The target is a BMC domain-containing protein from Oscillospiraceae.

Target sequence: MRKEADRTDVLSAKRTAMVKCTVISRPSQSVVQMLSRKICDRELRERLRLEPPDAVGICQGSVLEMMEAGDIAEKASGVTAGELGGSCPQHITCLAILGSISAVNAAVDAVCTKLENR

Starting nanobody, numbered sequentially along the chain: QVQLQESGGGLVQAGGSLRLSCAASGTLVSLYAMGWYRQAPGKERELVAGILTDGSTTYADSVKSRFTISRDNAKNTVYLQMNSLKPEDTAVYYCAATNFPLDPTLYWGQGTQVTVSS

Co-folded model of the target and the binder:
């Protein structure tokens, strides 16, 4: 009984510390090309390839955290979020957040605030 | 590999209309996100109109309400209807396509000249 509670407490405590976010305003052509190869969602990849966004937010964390981050981001402002593929050791992934400079800043702010309070 | 052939360019007076066609071969246009771009002398190539695989469209602000992109799957052709043409619309117009998950390259047509005289 107490060994199971101790293991649960240790696992819970380690889930809360992994989210890292950044914003790239007016991304370079090289950054846009990297994103266009890594975005999993077909329609989002199509939009990016037809026209680069004004800003890109990038968040990194667990798969579960990035699913929640996508929902938080899209509810916070007029952005579109999508997962970046091709990097998934130990259940870590990245989320791209695309839109205007002000919308992306607001969305990333909301993500970092809500996930750090957990 | 998709091959694209533009047609319908030419000389037109201000206020006139033209319809550009982008005929595809080697594949179906419904499988691609398609864009019309233009490049005026001394300027960078810019997206004018796009149509995604789901049929949603986007337009540059400078051409909204005057230009319409459409897709005819039976003719395997994408169109750009250009109305109320202005001298500043003078450019080479290019059709482009992208769809490949492993290759982010835009596949370009050869271009068609549009010249709007005052």
């Amino acid at each position: 009984m107490r060994k199971e509670a101790d293991r649960t407490d240790v696992l819970s405590a380690k889930r809360t510390a992994m989210v890292k976010c950044t914003v790239i305003s007016r991304p370079s052509q090289s950054v846009v090309q990297m994103l266009s190869r890594k975005i999993c969602d077909r329609e989002l990849r199509e939009r990016l390839r037809l026209e680069p966004p004004d800003a890109v937010g990038i968040c990194q964390g667990s798969v579960l955290e990035m699913m929640e981050a996508g929902d938080i981001a899209e509810k916070a402002s007029g952005v579109t979020a999508g997962e970046l593929g091709g990097s998934c050791p130990q259940h870590i992934t990245c989320l791209a957040i695309l839109g205007s400079i002000s919308a992306v800043n607001a969305a990333v702010d909301a993500v970092c605030t809500k996930l750090e309070n957990r | 590999q998709v091959q694209l052939q533009e047609s319908g360019g030419g000389l037109v007076q201000a206020g006139g209309s033209l319809r550009l066609s982008c005929a595809a071969s080697g594949t179906l246009v419904s499988l691609y996100a398609m864009g019309w771009y233009r490049q005026a002398p001394g300027k960078e190539r810019e997206l004018v109109a796009g149509i995604l695989t789901d049929g949603s469209t986007t337009y540059a602000d400078s051409v909204k309400s005057r230009f319409t992109i459409s897709r005819d799957n039976a003719k395997n052709t994408v169109y750009l209807q250009m109305n109320s043409l202005k001298p500043e619309d003078t450019a080479v117009y290019y059709c482009a396509a992208t769809n490949f998950p492993l290759d982010p390259t835009l596949y370009w047509g050869q271009g068609t000249q549009v010249t709007v005289s005052s």

Every structure and every change in binding here comes from a computational model, and none has been measured.

We begin with T53I in the binder's CDR2 and L106K in CDR3. The predicted effect is strongly negative. T53 hydrogen-bonds to target E46 through both backbone and side chain, and isoleucine has no hydroxyl to offer. L106 only grazes target R49 and L50, so lysine would bring a positive charge near an arginine. Either edit could be responsible, and the model cannot place this candidate reliably. The starting design remains the current lead.

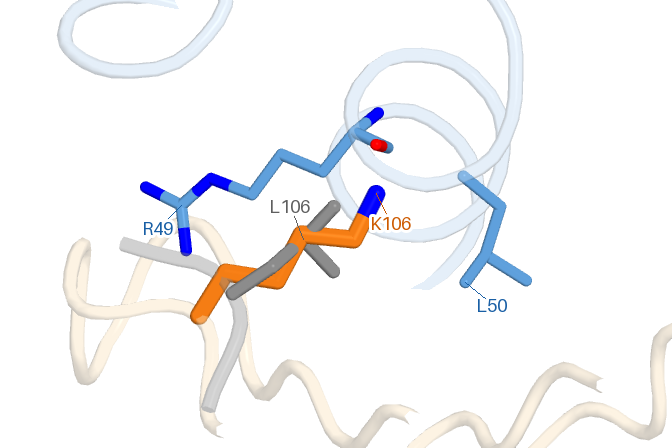
L106K overlaid on the earlier pose near target R49 and L50, with the old side chain gray, the new one orange and target residues blue. In every panel, a dashed line is a polar contact in that particular model; only those that persist from model to model count as bonds in the text.

Next come T53Q and, in CDR3, P104Q. This candidate ranks far worse, with no dependable pose. Glutamine can hydrogen-bond, but it may be too long to mimic threonine at target E46. Binder P104 rests against target R49, and replacing its ring also loosens the loop.

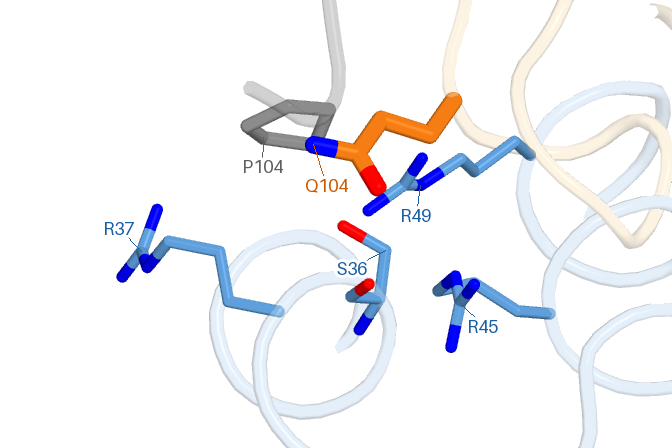
P104Q overlaid on the earlier pose, with target S36, R37, R45 and R49.

Now take T98V alone, in CDR3. The modelled interaction gets weaker. Threonine lies against target R49, and valine keeps almost the same shape while trading a hydroxyl for a methyl. The candidate has no convincing placement, and the contacts leave its loss unexplained.

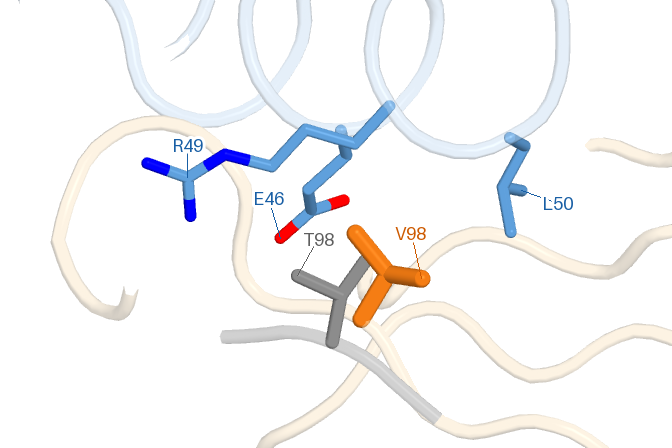
T98V overlaid on the earlier pose, with target E46, R49 and L50.

The pair L31N, in CDR1, and D103L, in CDR3, is predicted to be very harmful. Neither original residue keeps a steady hold on the target, yet the pose becomes uncertain. Perhaps swapping greasy and polar side chains disturbs the loops themselves.

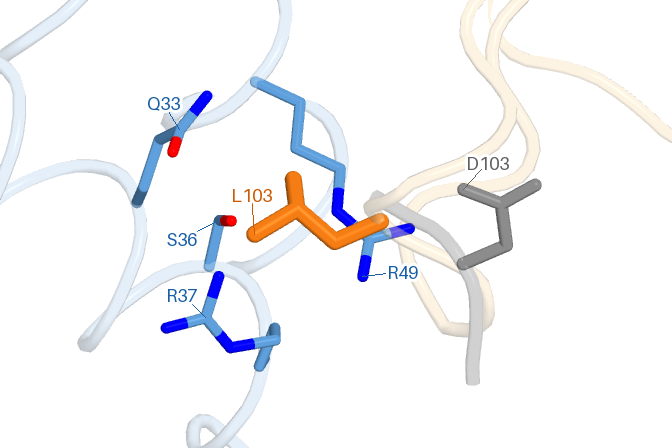
D103L overlaid on the earlier pose, with target Q33, S36, R37 and R49.

Let's turn to T58I, beside CDR2's tip, and F100E in CDR3. The predicted effect is positive. Where threonine made no lasting contact, I58 lies against target R47, whose hydrocarbon stem suits a nonpolar partner. E100 only brushes target R49, as phenylalanine did, though its negative charge may suit the nearby arginines. The pose also shifts: binder T53 reaches target R42, while framework L47 leaves target L50. We cannot divide the credit, and both edits enter the current lead.

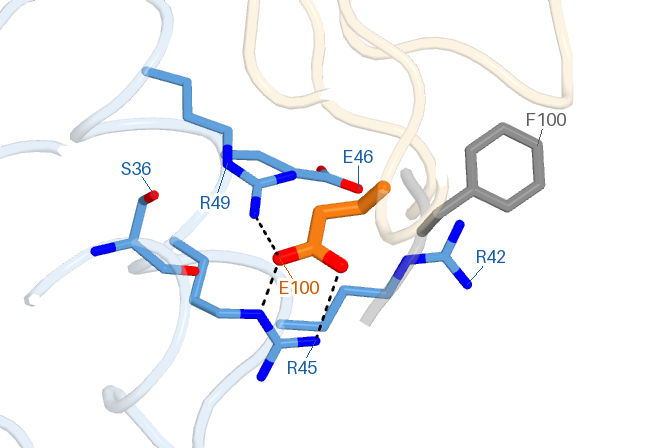
F100E, with target S36, R42, R45, E46 and R49.

With L52N and T53R in CDR2, plus N99T and P104Q in CDR3, the modelled interaction gets much weaker. In the current lead, L52 nestles against target E43, E46 and R47, and T53 hydrogen-bonds to target R42 and E46. A polar asparagine and a long arginine could upset that fit. N99 merely skims target R49, while P104 contacts target Q33 and R49. No reliable pose emerges to single out a cause.

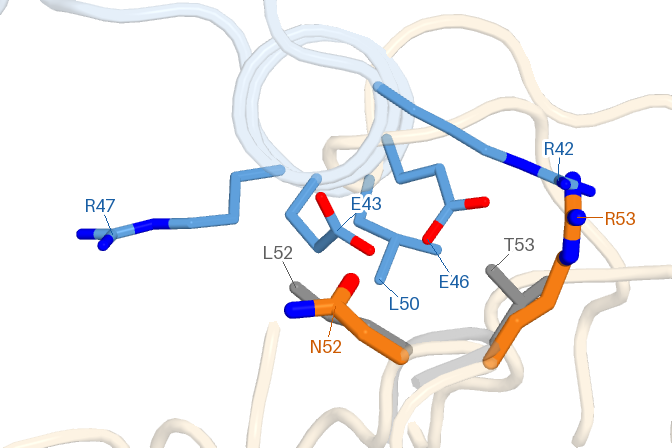
T53R and L52N overlaid on the earlier pose, with target R42, E43, E46, R47 and L50.

What about T98I by itself? It is predicted to be harmless, ranking about level with the current lead. Isoleucine keeps the contact with target R49 and extends to target L50, but binder A33 loses its own contact with that leucine, which may cancel the gain. So the hydroxyl at 98 appears dispensable, whatever troubled valine. The edit is not kept here.

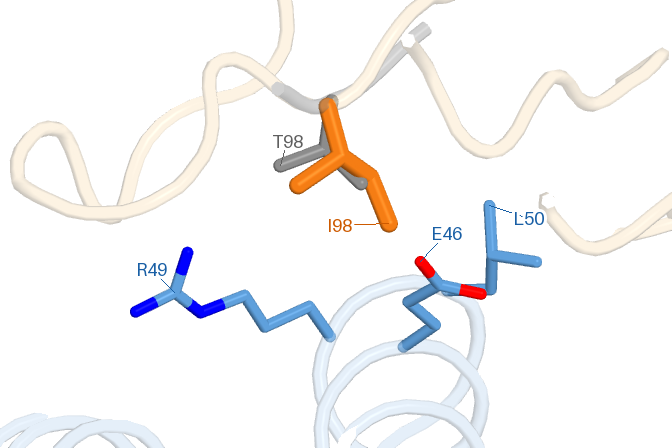
T98I, with target E46, R49 and L50.

Our next candidate combines D54R in CDR2 with E100Y, P101D and P104E in CDR3, and ranks far worse. D54 sits against the like-charged target E43, so arginine seems chemically reasonable. But the candidate also gives up the acid at 100 and the prolines at 101 and 104, all near target R49. The loop may lose its shape, though without a trustworthy pose we cannot tell.

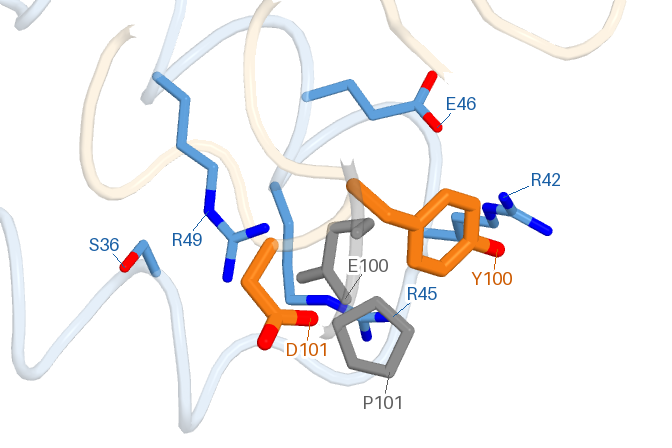
E100Y and P101D overlaid on the earlier pose, with target S36, R42, R45, E46 and R49.

Changing that same CDR2 residue alone, with D54S, is predicted to be helpful. Aspartate pressed a negative charge against target E43, whereas the small, neutral serine hardly meets it. Binder S56 now hydrogen-bonds to E43, although binder T53 loses its packing against target R42. Relief of charge repulsion is the likely explanation, and D54S joins the current lead.

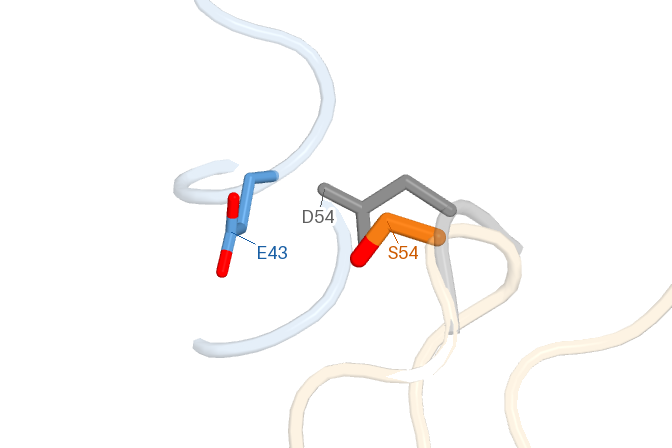
D54S, with target E43.

For I58V with L106Y, the predicted effect is neutral. Valine still leans on target R47. Tyrosine goes beyond leucine's glancing touch, lying along target R49 and hydrogen-bonding to its backbone. Binder T98 and E100 also engage R49, and T53 regains target R42, but binder P104 lets go of R49. Extra contacts evidently need not improve the ranking, and the current lead stands.

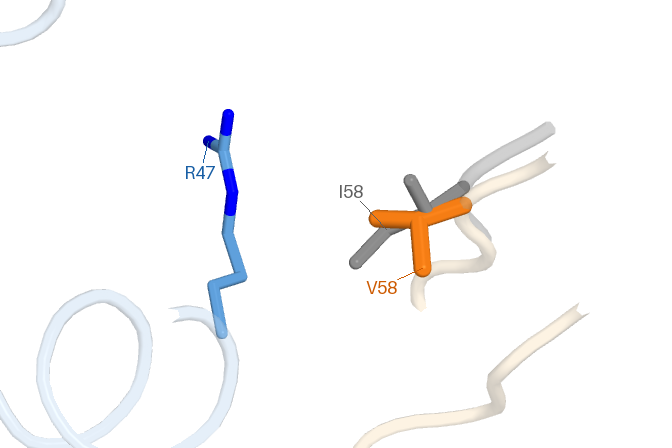
I58V, with target R47.

Consider L28I in CDR1, I58N in CDR2, and E100F and P104S in CDR3. Together they are predicted to be very harmful, and the model settles on no clear pose. L28 has no regular target partner. The other edits put a polar group against the stem of target R47, remove the acid near target R49 and replace the proline resting on R49. Any of these might contribute.

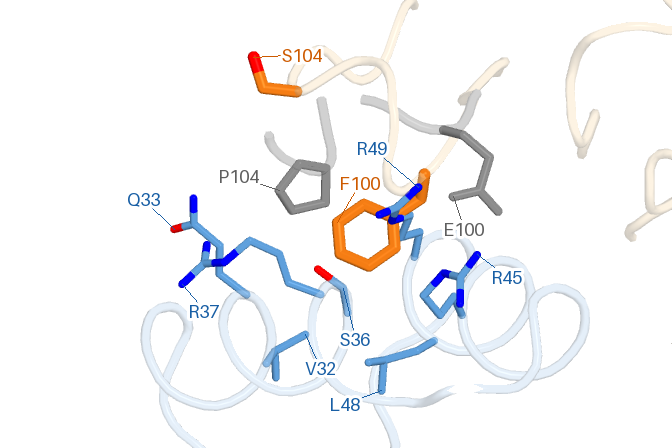
E100F and P104S overlaid on the earlier pose, with target residues including R37, R45 and R49.

Then we have G35N, at the end of CDR1, and L102P in CDR3. The modelled interaction weakens sharply, leaving the placement in doubt. G35 lies just within reach of target L50, where there may be little room for a side chain. L102 lightly touches target R37, and proline would constrain the backbone there. These faint contacts do not settle the cause.

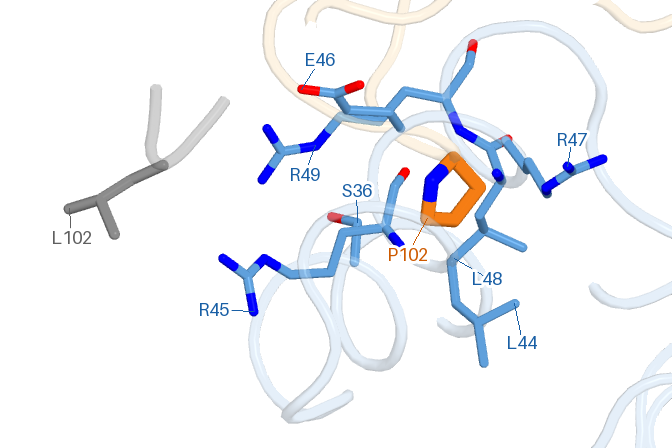
L102P overlaid on the earlier pose, with target residues including R45, E46 and R49.

Now combine S56R in CDR2 with T98I, P101D and L106A in CDR3. This candidate ranks better. Serine's hydrogen bond to target E43 gives way to an arginine that lies against the glutamate and forms a salt bridge. I98 fits against target R49 and L50, which threonine only brushed. D101 gives up proline's backbone hydrogen bond to R49 and skims target R37, while A106 drops out of contact. Binder L102 gains R49 as binder P104 loses it, and binder I58 leaves target R47. The salt bridge is a plausible source of the gain, but no edit is isolated here. All four pass into the current lead.

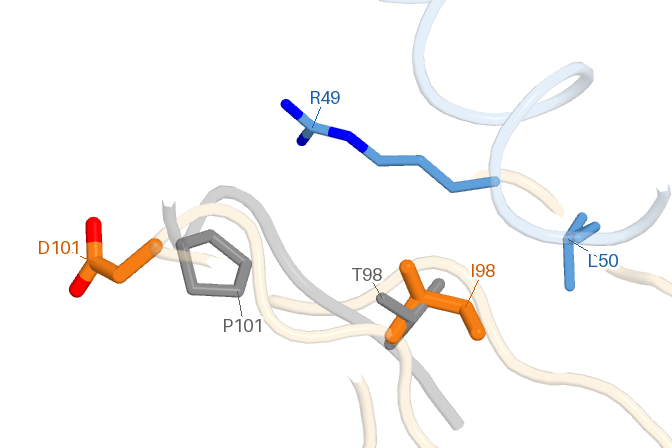
T98I and P101D, with target R49 and L50.

With R56K and the CDR3 edit T105Q, the predicted effect is negative. Lysine preserves the salt bridge to target E43, but its charge also comes close to target R47. Q105 loses threonine's faint contact with target Q33. Binder D101 gains a salt bridge to target R45 and binder P104 a backbone hydrogen bond to target R49, while binder L102 comes away from target R37 and R49. Repulsion or lost packing could outweigh the gains.

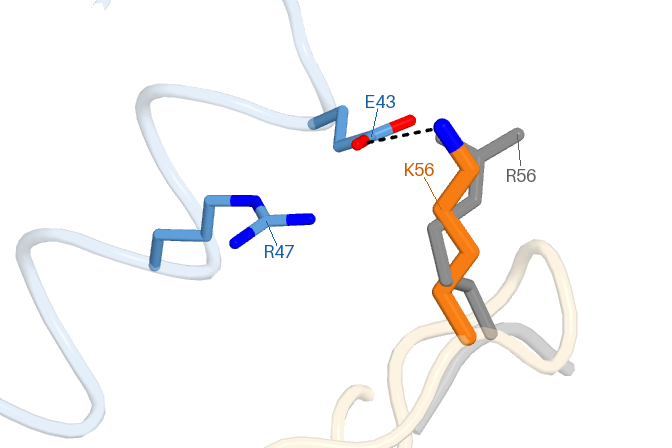
R56K, with target E43 and R47.

A33V in CDR1, paired with T53Y, ranks far worse. Valine touches target E46 and L50 just as alanine did. Tyrosine lies against target R42 and E46 and keeps the backbone hydrogen bond, but threonine's side-chain bond to E46 is gone. Binder S54 and E100 gain contacts with target E43 and R49 respectively, yet binder R56 loses its packing against E43, and L102 leaves target R37 and R49. The added bulk may be unsettling the wider fit.

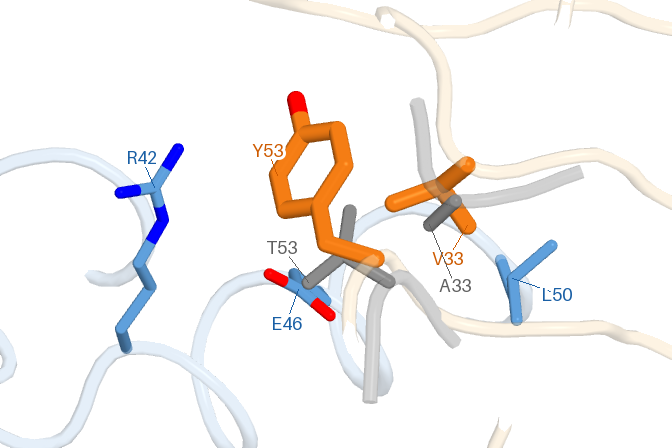
T53Y and A33V, with target R42, E46 and L50.

With L52E and L102V, the modelled interaction gets much weaker, and no credible pose is found. Glutamate would put a negative charge where leucine sits against target E43, E46 and R47, likely repelling the acids. Valine may be too short to span target R37 and R49 as L102 does. The current lead is unchanged.

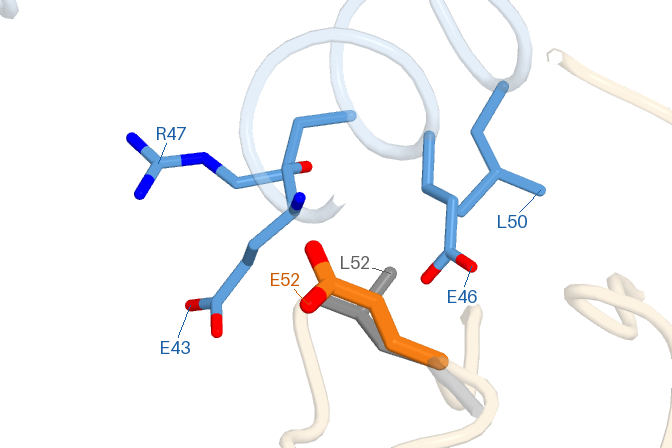
L52E overlaid on the earlier pose, with target E43, E46, R47 and L50.

The best design overall carries D54S, S56R, T58I, T98I, F100E, P101D and L106A. It ranks far better than the start, with moderate confidence in its predicted interface.

Final sequence: QVQLQESGGGLVQAGGSLRLSCAASGTLVSLYAMGWYRQAPGKERELVAGILTSGRTIYADSVKSRFTISRDNAKNTVYLQMNSLKPEDTAVYYCAAINEDLDPTAYWGQGTQVTVSS

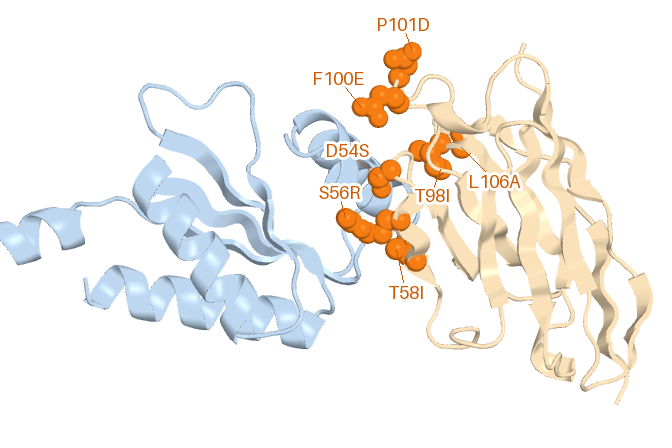
The whole final complex, with the target pale blue, the binder pale orange and side chains that differ from the start as orange spheres.

So what does this target want? The predictions favor a binder that matches the charges along a mostly helical surface and covers target L50 with nonpolar side chains. At the acidic patch, they favor binder T53 hydrogen-bonding to target E46, arginine at 56 pairing with target E43, neutral serine at 54, and leucine at 52 against target E43, E46 and R47. At the basic patch, binder E100 forms salt bridges with target R45 and R49 in the final model, and L102 lies against target R37 and R49. Around target L50 sit binder A33, I58, I98 and framework L47, while framework Y37 hydrogen-bonds to its backbone.

The predictions argue against aspartate at binder position 54 and valine at 98. They also suggest caution in replacing binder L52, T53, L102 or P104. Every candidate that did so ranked far worse, though each carried other edits too, so the blame stays uncertain.